Biochemist: A cysteine stands out at this site, one of an adjacent pair in a loop of the target, a DUF542 domain-containing protein from an Elusimicrobiota bacterium.

The target sequence is: MVNEKEEPTLELTVLETLERWPAARAVLVARGLDLCCGGVHPVGMAARAHGVDPEALLAELRSAASDGRV

The starting minibinder, 82 residues long, is: SGRALKALEAYFKEARKEFKTDKEYGKWLLKKLVEMRREAGLMSKTSQRWAKEFLEKYGDDPEIMLKQSKIALETLAEQLDN

How do they meet?

Structural biologist: Binder helices 2, 3 and 4 face the target loop from D34 to H41, which holds those cysteines, C36 and C37. Every structure and outcome here is computed, so each verdict reflects how a model rates the interface, with no measurement behind it. Each step modifies the template, meaning the best design so far.

Biochemist: What does F54->Y do in binder helix 3?

Structural biologist: It ranks worse. F54 rests against the target's C37 and V40, whereas the tyrosine variant cannot be placed reliably. The added hydroxyl may suit that nonpolar patch poorly.

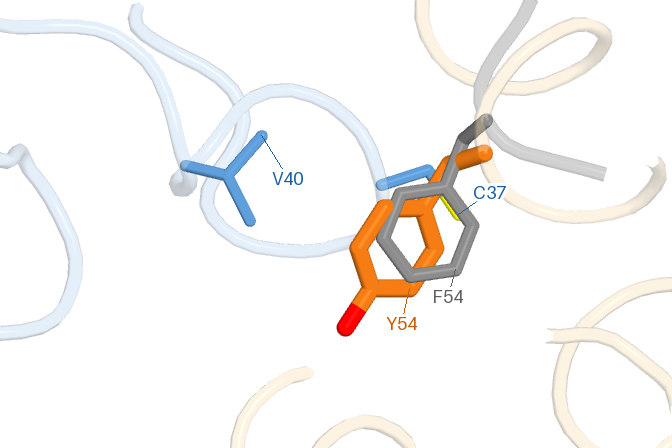
F54->Y beside target C37 and V40, with the old side chain gray, the new one orange and target residues blue. Each close-up shows one of several predicted models, with close polar atoms joined by dashes; only those that persist from model to model count as bonds in the text.

Biochemist: And S47->H, in the same helix?

Structural biologist: That is predicted to impair binding. S47 lies against target D34, and with histidine the model settles on no dependable arrangement. Perhaps the ring needs more room than the serine site offers.

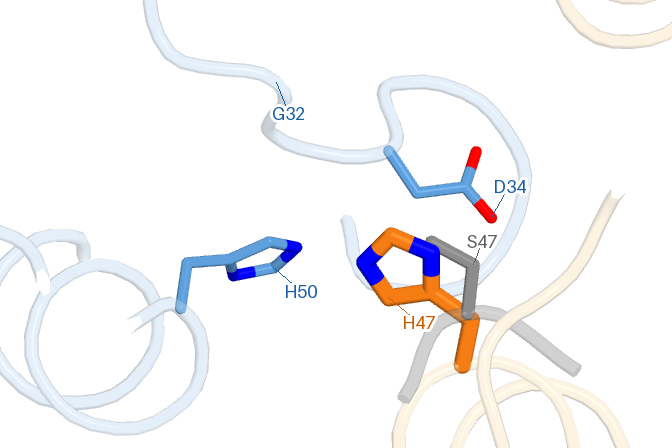
S47->H with target G32, D34 and H50.

Biochemist: What about T75->D in helix 4?

Structural biologist: It ranks better and becomes the template. T75 only grazes target R25, while D75 sits against target L35. Elsewhere, binder R37, W50 and I64 gain contacts with target C36, C37 and L15, respectively, while binder F54 leaves C37 and Q68 leaves L15. A negative charge near R25 might help, though no salt bridge from D75 appears.

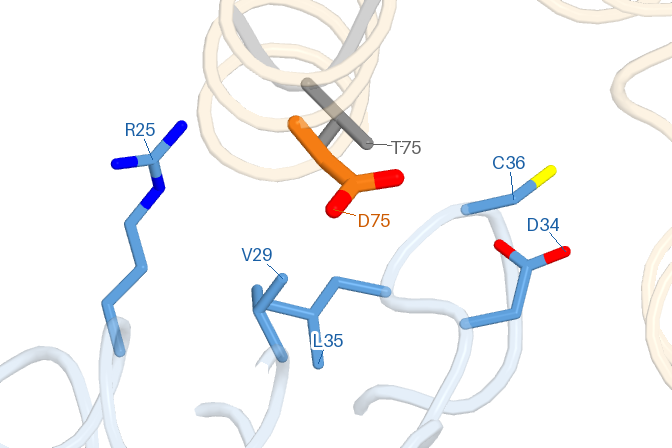
T75->D with target R25, V29 and L35.

Biochemist: Suppose A51->L in helix 3 comes with I64->L and D75->N in helix 4.

Structural biologist: The design ranks far worse. In the template, A51 meets target C37, I64 meets L15 and V40, and D75 meets L35. The variant has no trustworthy placement. Leucine could crowd C37, but this step cannot single out one substitution.

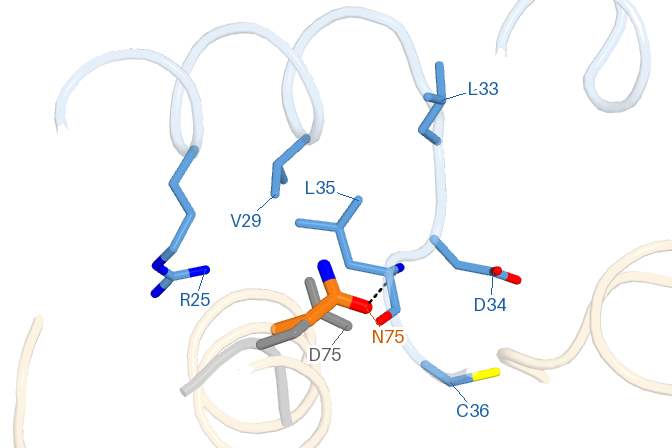
D75->N with target R25, D34 and L35.

Biochemist: How about S47->M, F54->M and K67->R together?

Structural biologist: They are predicted to impair binding greatly. Template S47 hydrogen-bonds to target D34, F54 touches V40, and K67, in helix 4, forms a salt bridge with E19. Methionine cannot replace serine's hydroxyl, which is one possible cause, but the new complex is too uncertain to interpret.

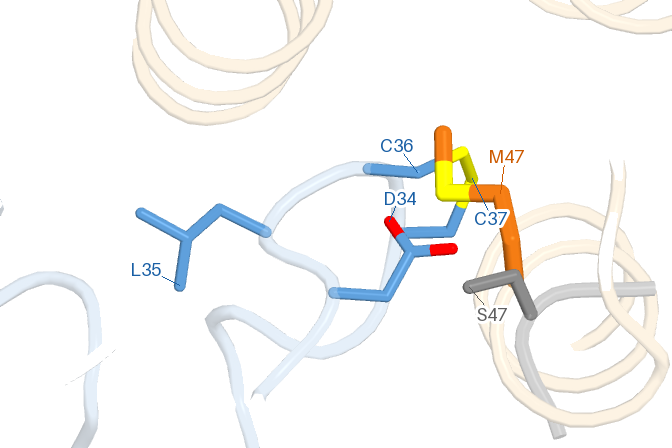
S47->M, overlaid on the earlier design's pose, near target D34, C36 and C37.

Biochemist: What happens with V34->D in binder helix 2?

Structural biologist: It ranks far worse, and its position on the target is unresolved. The valine only brushes target C36 and C37. Even so, aspartate there might bury a charge without a partner, which is generally costly.

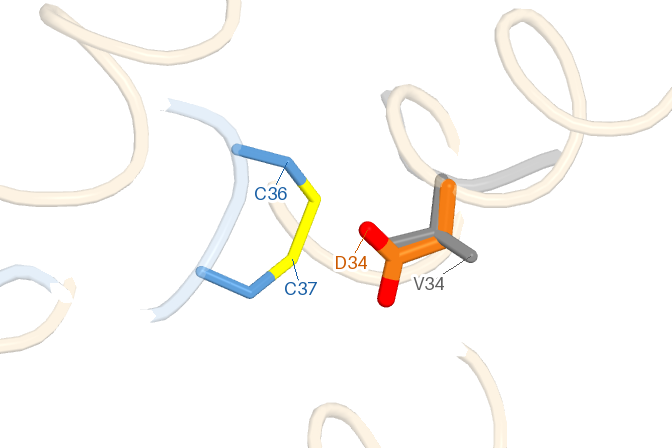
Binder V34->D, superimposed on the earlier design's pose, beside target C36 and C37.

Biochemist: Back in helix 3, what does F54->L give?

Structural biologist: A predicted improvement in binding, so it is carried forward. The template's phenylalanine contacts only target V40, while leucine reaches both C37 and V40, although binder I64 loses target L15. Given the tyrosine result, a compact, branched hydrocarbon plausibly fits this patch better than a ring.

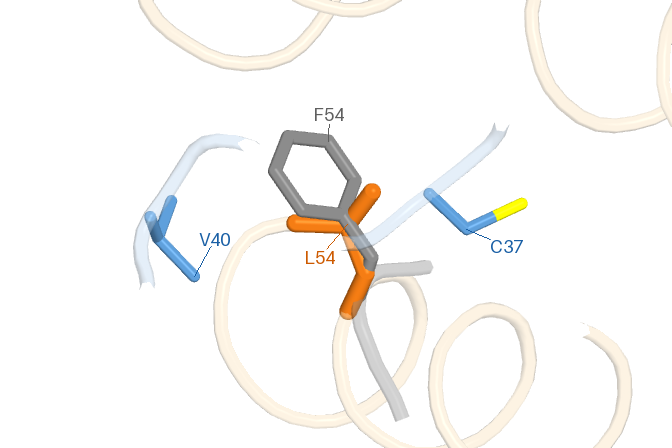
F54->L with target C37 and V40.

Biochemist: And the binder's R37->Q, in helix 2?

Structural biologist: This step ranks worse. Arginine lies along target C36, whereas glutamine just skims D34 and C36. Binder Q68 picks up packing against C36, apparently too little to compensate.

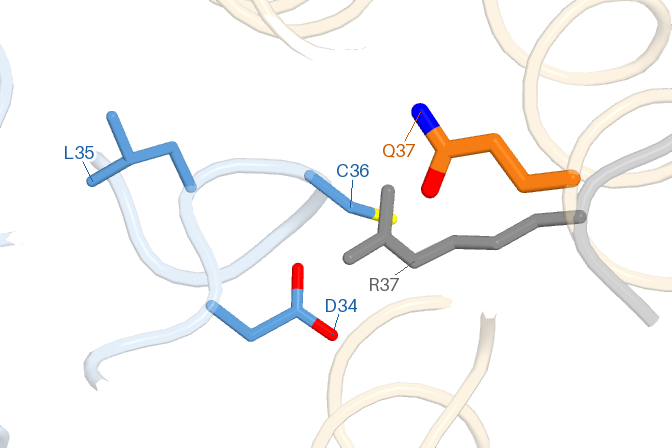
Binder R37->Q with target D34, L35 and C36.

Biochemist: What about R37->N?

Structural biologist: That ranks far worse than the template. Asparagine keeps no lasting contact with the target, and binder Q68 loses its hydrogen bonds to the backbone of target L35 and C36. Both amides are shorter than arginine and neutral, suggesting that reach, and possibly charge, matters here.

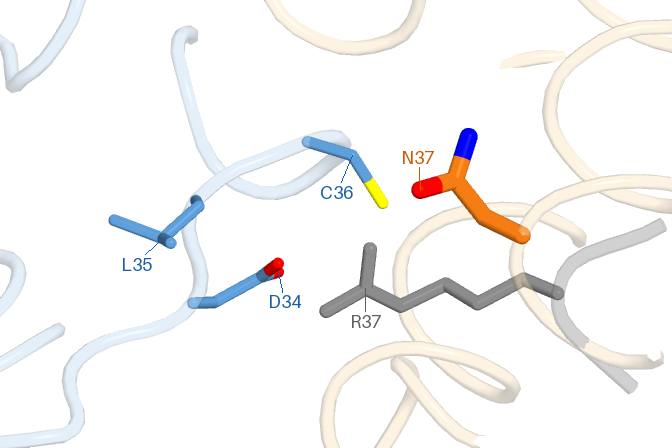
Binder R37->N with target D34, L35 and C36.

Biochemist: How does M43->I fare, in the binder loop between helices 2 and 3?

Structural biologist: It is predicted to impair binding severely. Methionine nestles against target C36, but isoleucine makes no consistent contact. A flexible, unbranched chain may reach where one branched near the backbone cannot.

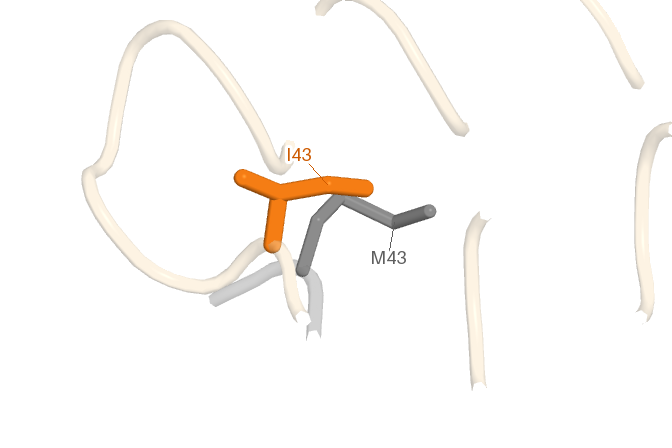
M43->I, with the old binder overlaid on the new pose and no target residue near enough to draw.

Biochemist: And A7->E in helix 1?

Structural biologist: The ranking is essentially unchanged, and the template keeps alanine. Neither residue engages the target, which probably explains the indifference. A salt bridge appears between binder E74 and target R25, without evident benefit.

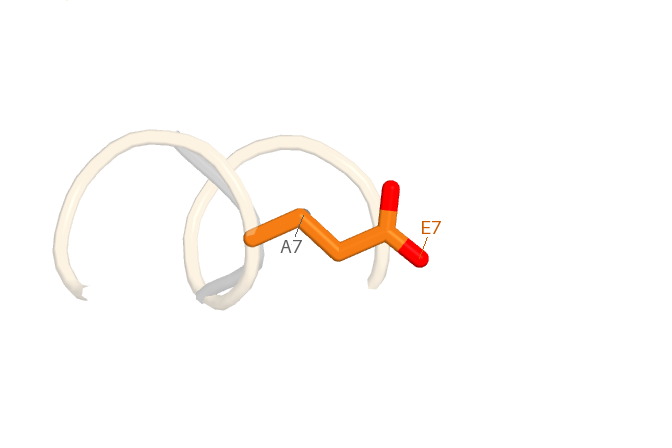
A7->E, with no target residue close enough to show.

Biochemist: What follows from Q68->R, D75->R and E78->H, all in helix 4?

Structural biologist: A far worse ranking, with no credible docked arrangement. Template Q68 hydrogen-bonds to the backbone of target L35, C36 and G39 and touches C37. D75 contacts L35, and E78 pairs with target R25. Removing two acids and adding two arginines could repel R25 and crowd the loop, but the effects are inseparable.

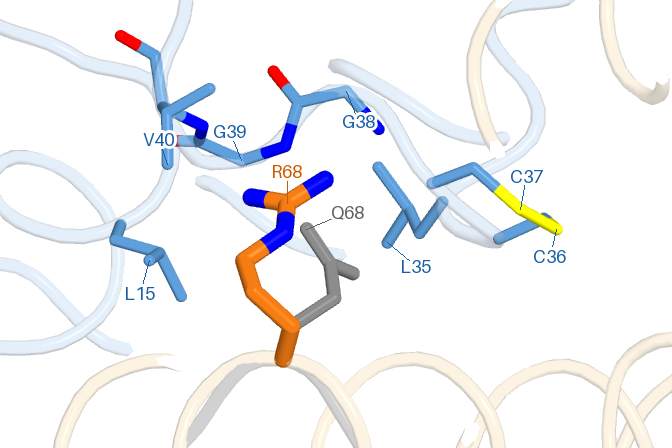
Q68->R, placed on the earlier design's pose, with target L15 and L35 through V40.

Biochemist: And Q68->M alone?

Structural biologist: It too ranks far worse. Methionine lies against target C37 and G39, but the backbone hydrogen bonds vanish, and binder D75 loses target L35. Since the two side chains are similar in size, the likely requirement is glutamine's amide, which can both donate and accept hydrogen bonds.

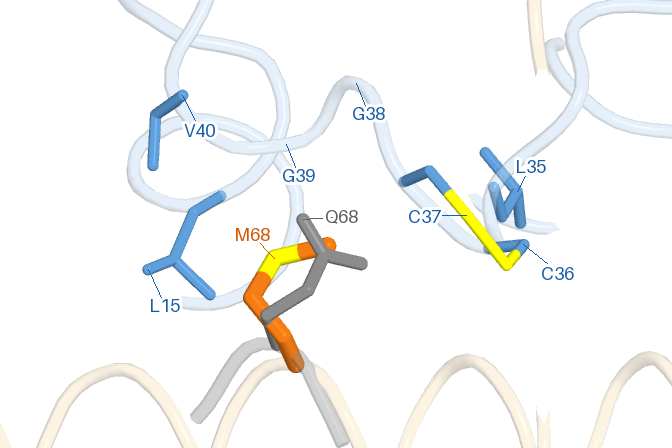
Q68->M with target L35, C36, C37 and G39.

Biochemist: Take A51->T and Y58->F in helix 3, with K67->P in helix 4.

Structural biologist: Together they are predicted to impair binding. T51 still meets target C37, and F58 still meets V40. Proline, however, gives up lysine's salt bridge to target E19 and scarcely reaches L15. It can also distort a helix, making it a reasonable suspect, though its effect is not isolated.

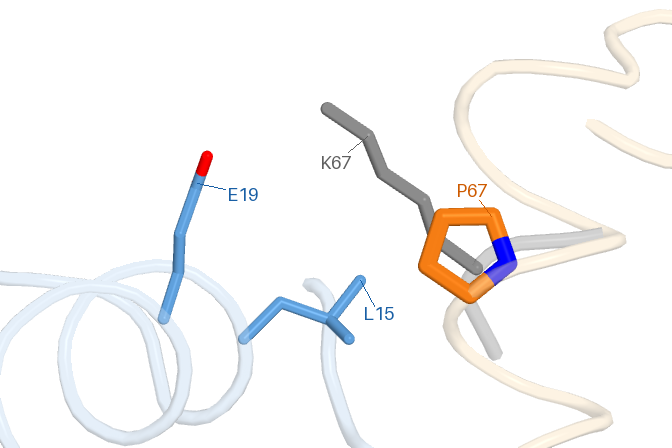
K67->P with target L15 and E19.

Biochemist: What about T46->V and W50->E in helix 3, plus I71->V in helix 4?

Structural biologist: That combination ranks better and becomes the template. V46 settles against target A49 and H50, which threonine hardly touches. Binder E50 gives up tryptophan's contacts with target H41, A46 and A49, keeps C37, G38 and H50, and adds a hydrogen bond to H50. V71 retains target L18 and L35 but loses L15, and binder E74 gains a salt bridge to R25. Better pairing around H50 may outweigh the lost bulk, but the credit belongs to the set.

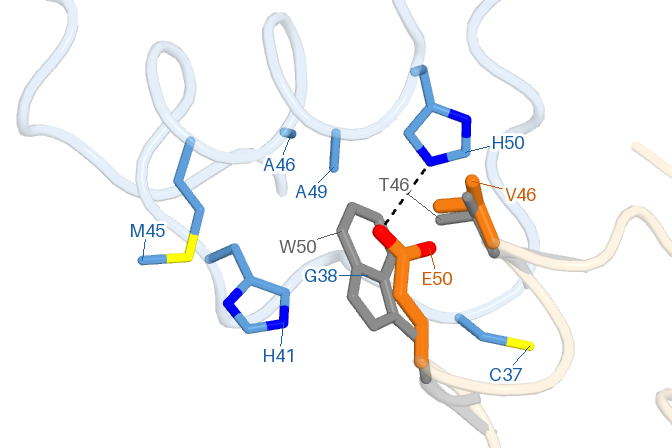
W50->E and T46->V with target C37, G38, H41, A49 and H50.

Biochemist: And L30->I, K57->N and S69->A, in helices 2, 3 and 4, respectively?

Structural biologist: They rank about level with the template and are not kept. L30 has a glancing contact with target C36 that isoleucine lacks, and the other two positions make no stable contact before or after. Binder L54 loses its packing with target C37 and V40, so the contacts do not fully explain the unchanged ranking.

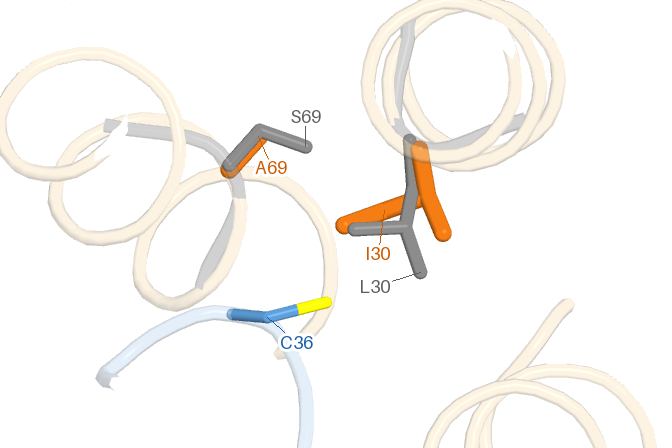
L30->I and S69->A with target C36.

Biochemist: Which design is best overall?

Structural biologist: The one carrying T75->D, F54->L, T46->V, W50->E and I71->V. It ranks far better than the start, and its interface is predicted with confidence.

Its sequence is: SGRALKALEAYFKEARKEFKTDKEYGKWLLKKLVEMRREAGLMSKVSQREAKELLEKYGDDPEIMLKQSKVALEDLAEQLDN

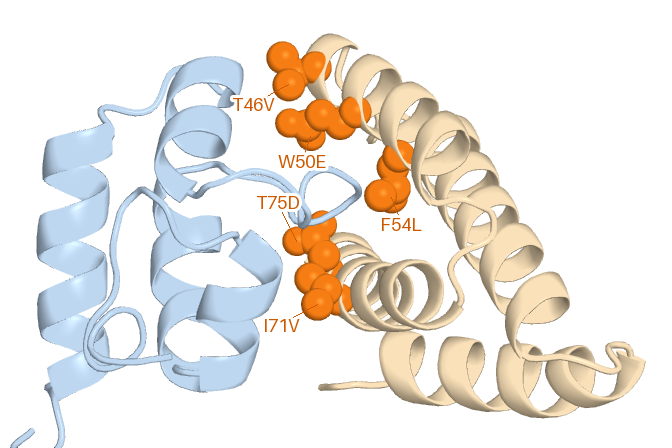
The final complex, with the target pale blue, the binder pale orange and side chains that differ from the start as orange spheres.

Biochemist: So what does this target want from a binder?

Structural biologist: The predictions favor a close fit around its cysteine loop. On the binder, that means an amide at Q68 for the loop's backbone, long side chains at R37 and M43 against C36, and a small hydroxyl at S47 for D34, which also forms a salt bridge with R37 in the best design. Leucine is preferred at 54, beside C37 and V40, and aspartate over threonine at 75.

With support only from combined substitutions, they also favor a small A51, V46 and E50 facing target H50, and V71 against L18 and L35. The same caution applies to the charge pairs, K67 with target E19 and helix 4 acids with R25.

The predictions disfavor tyrosine at binder position 54, bulk at 47, aspartate at 34, shorter neutral residues at 37, isoleucine at 43, losing the amide at 68 and, less certainly, proline at 67.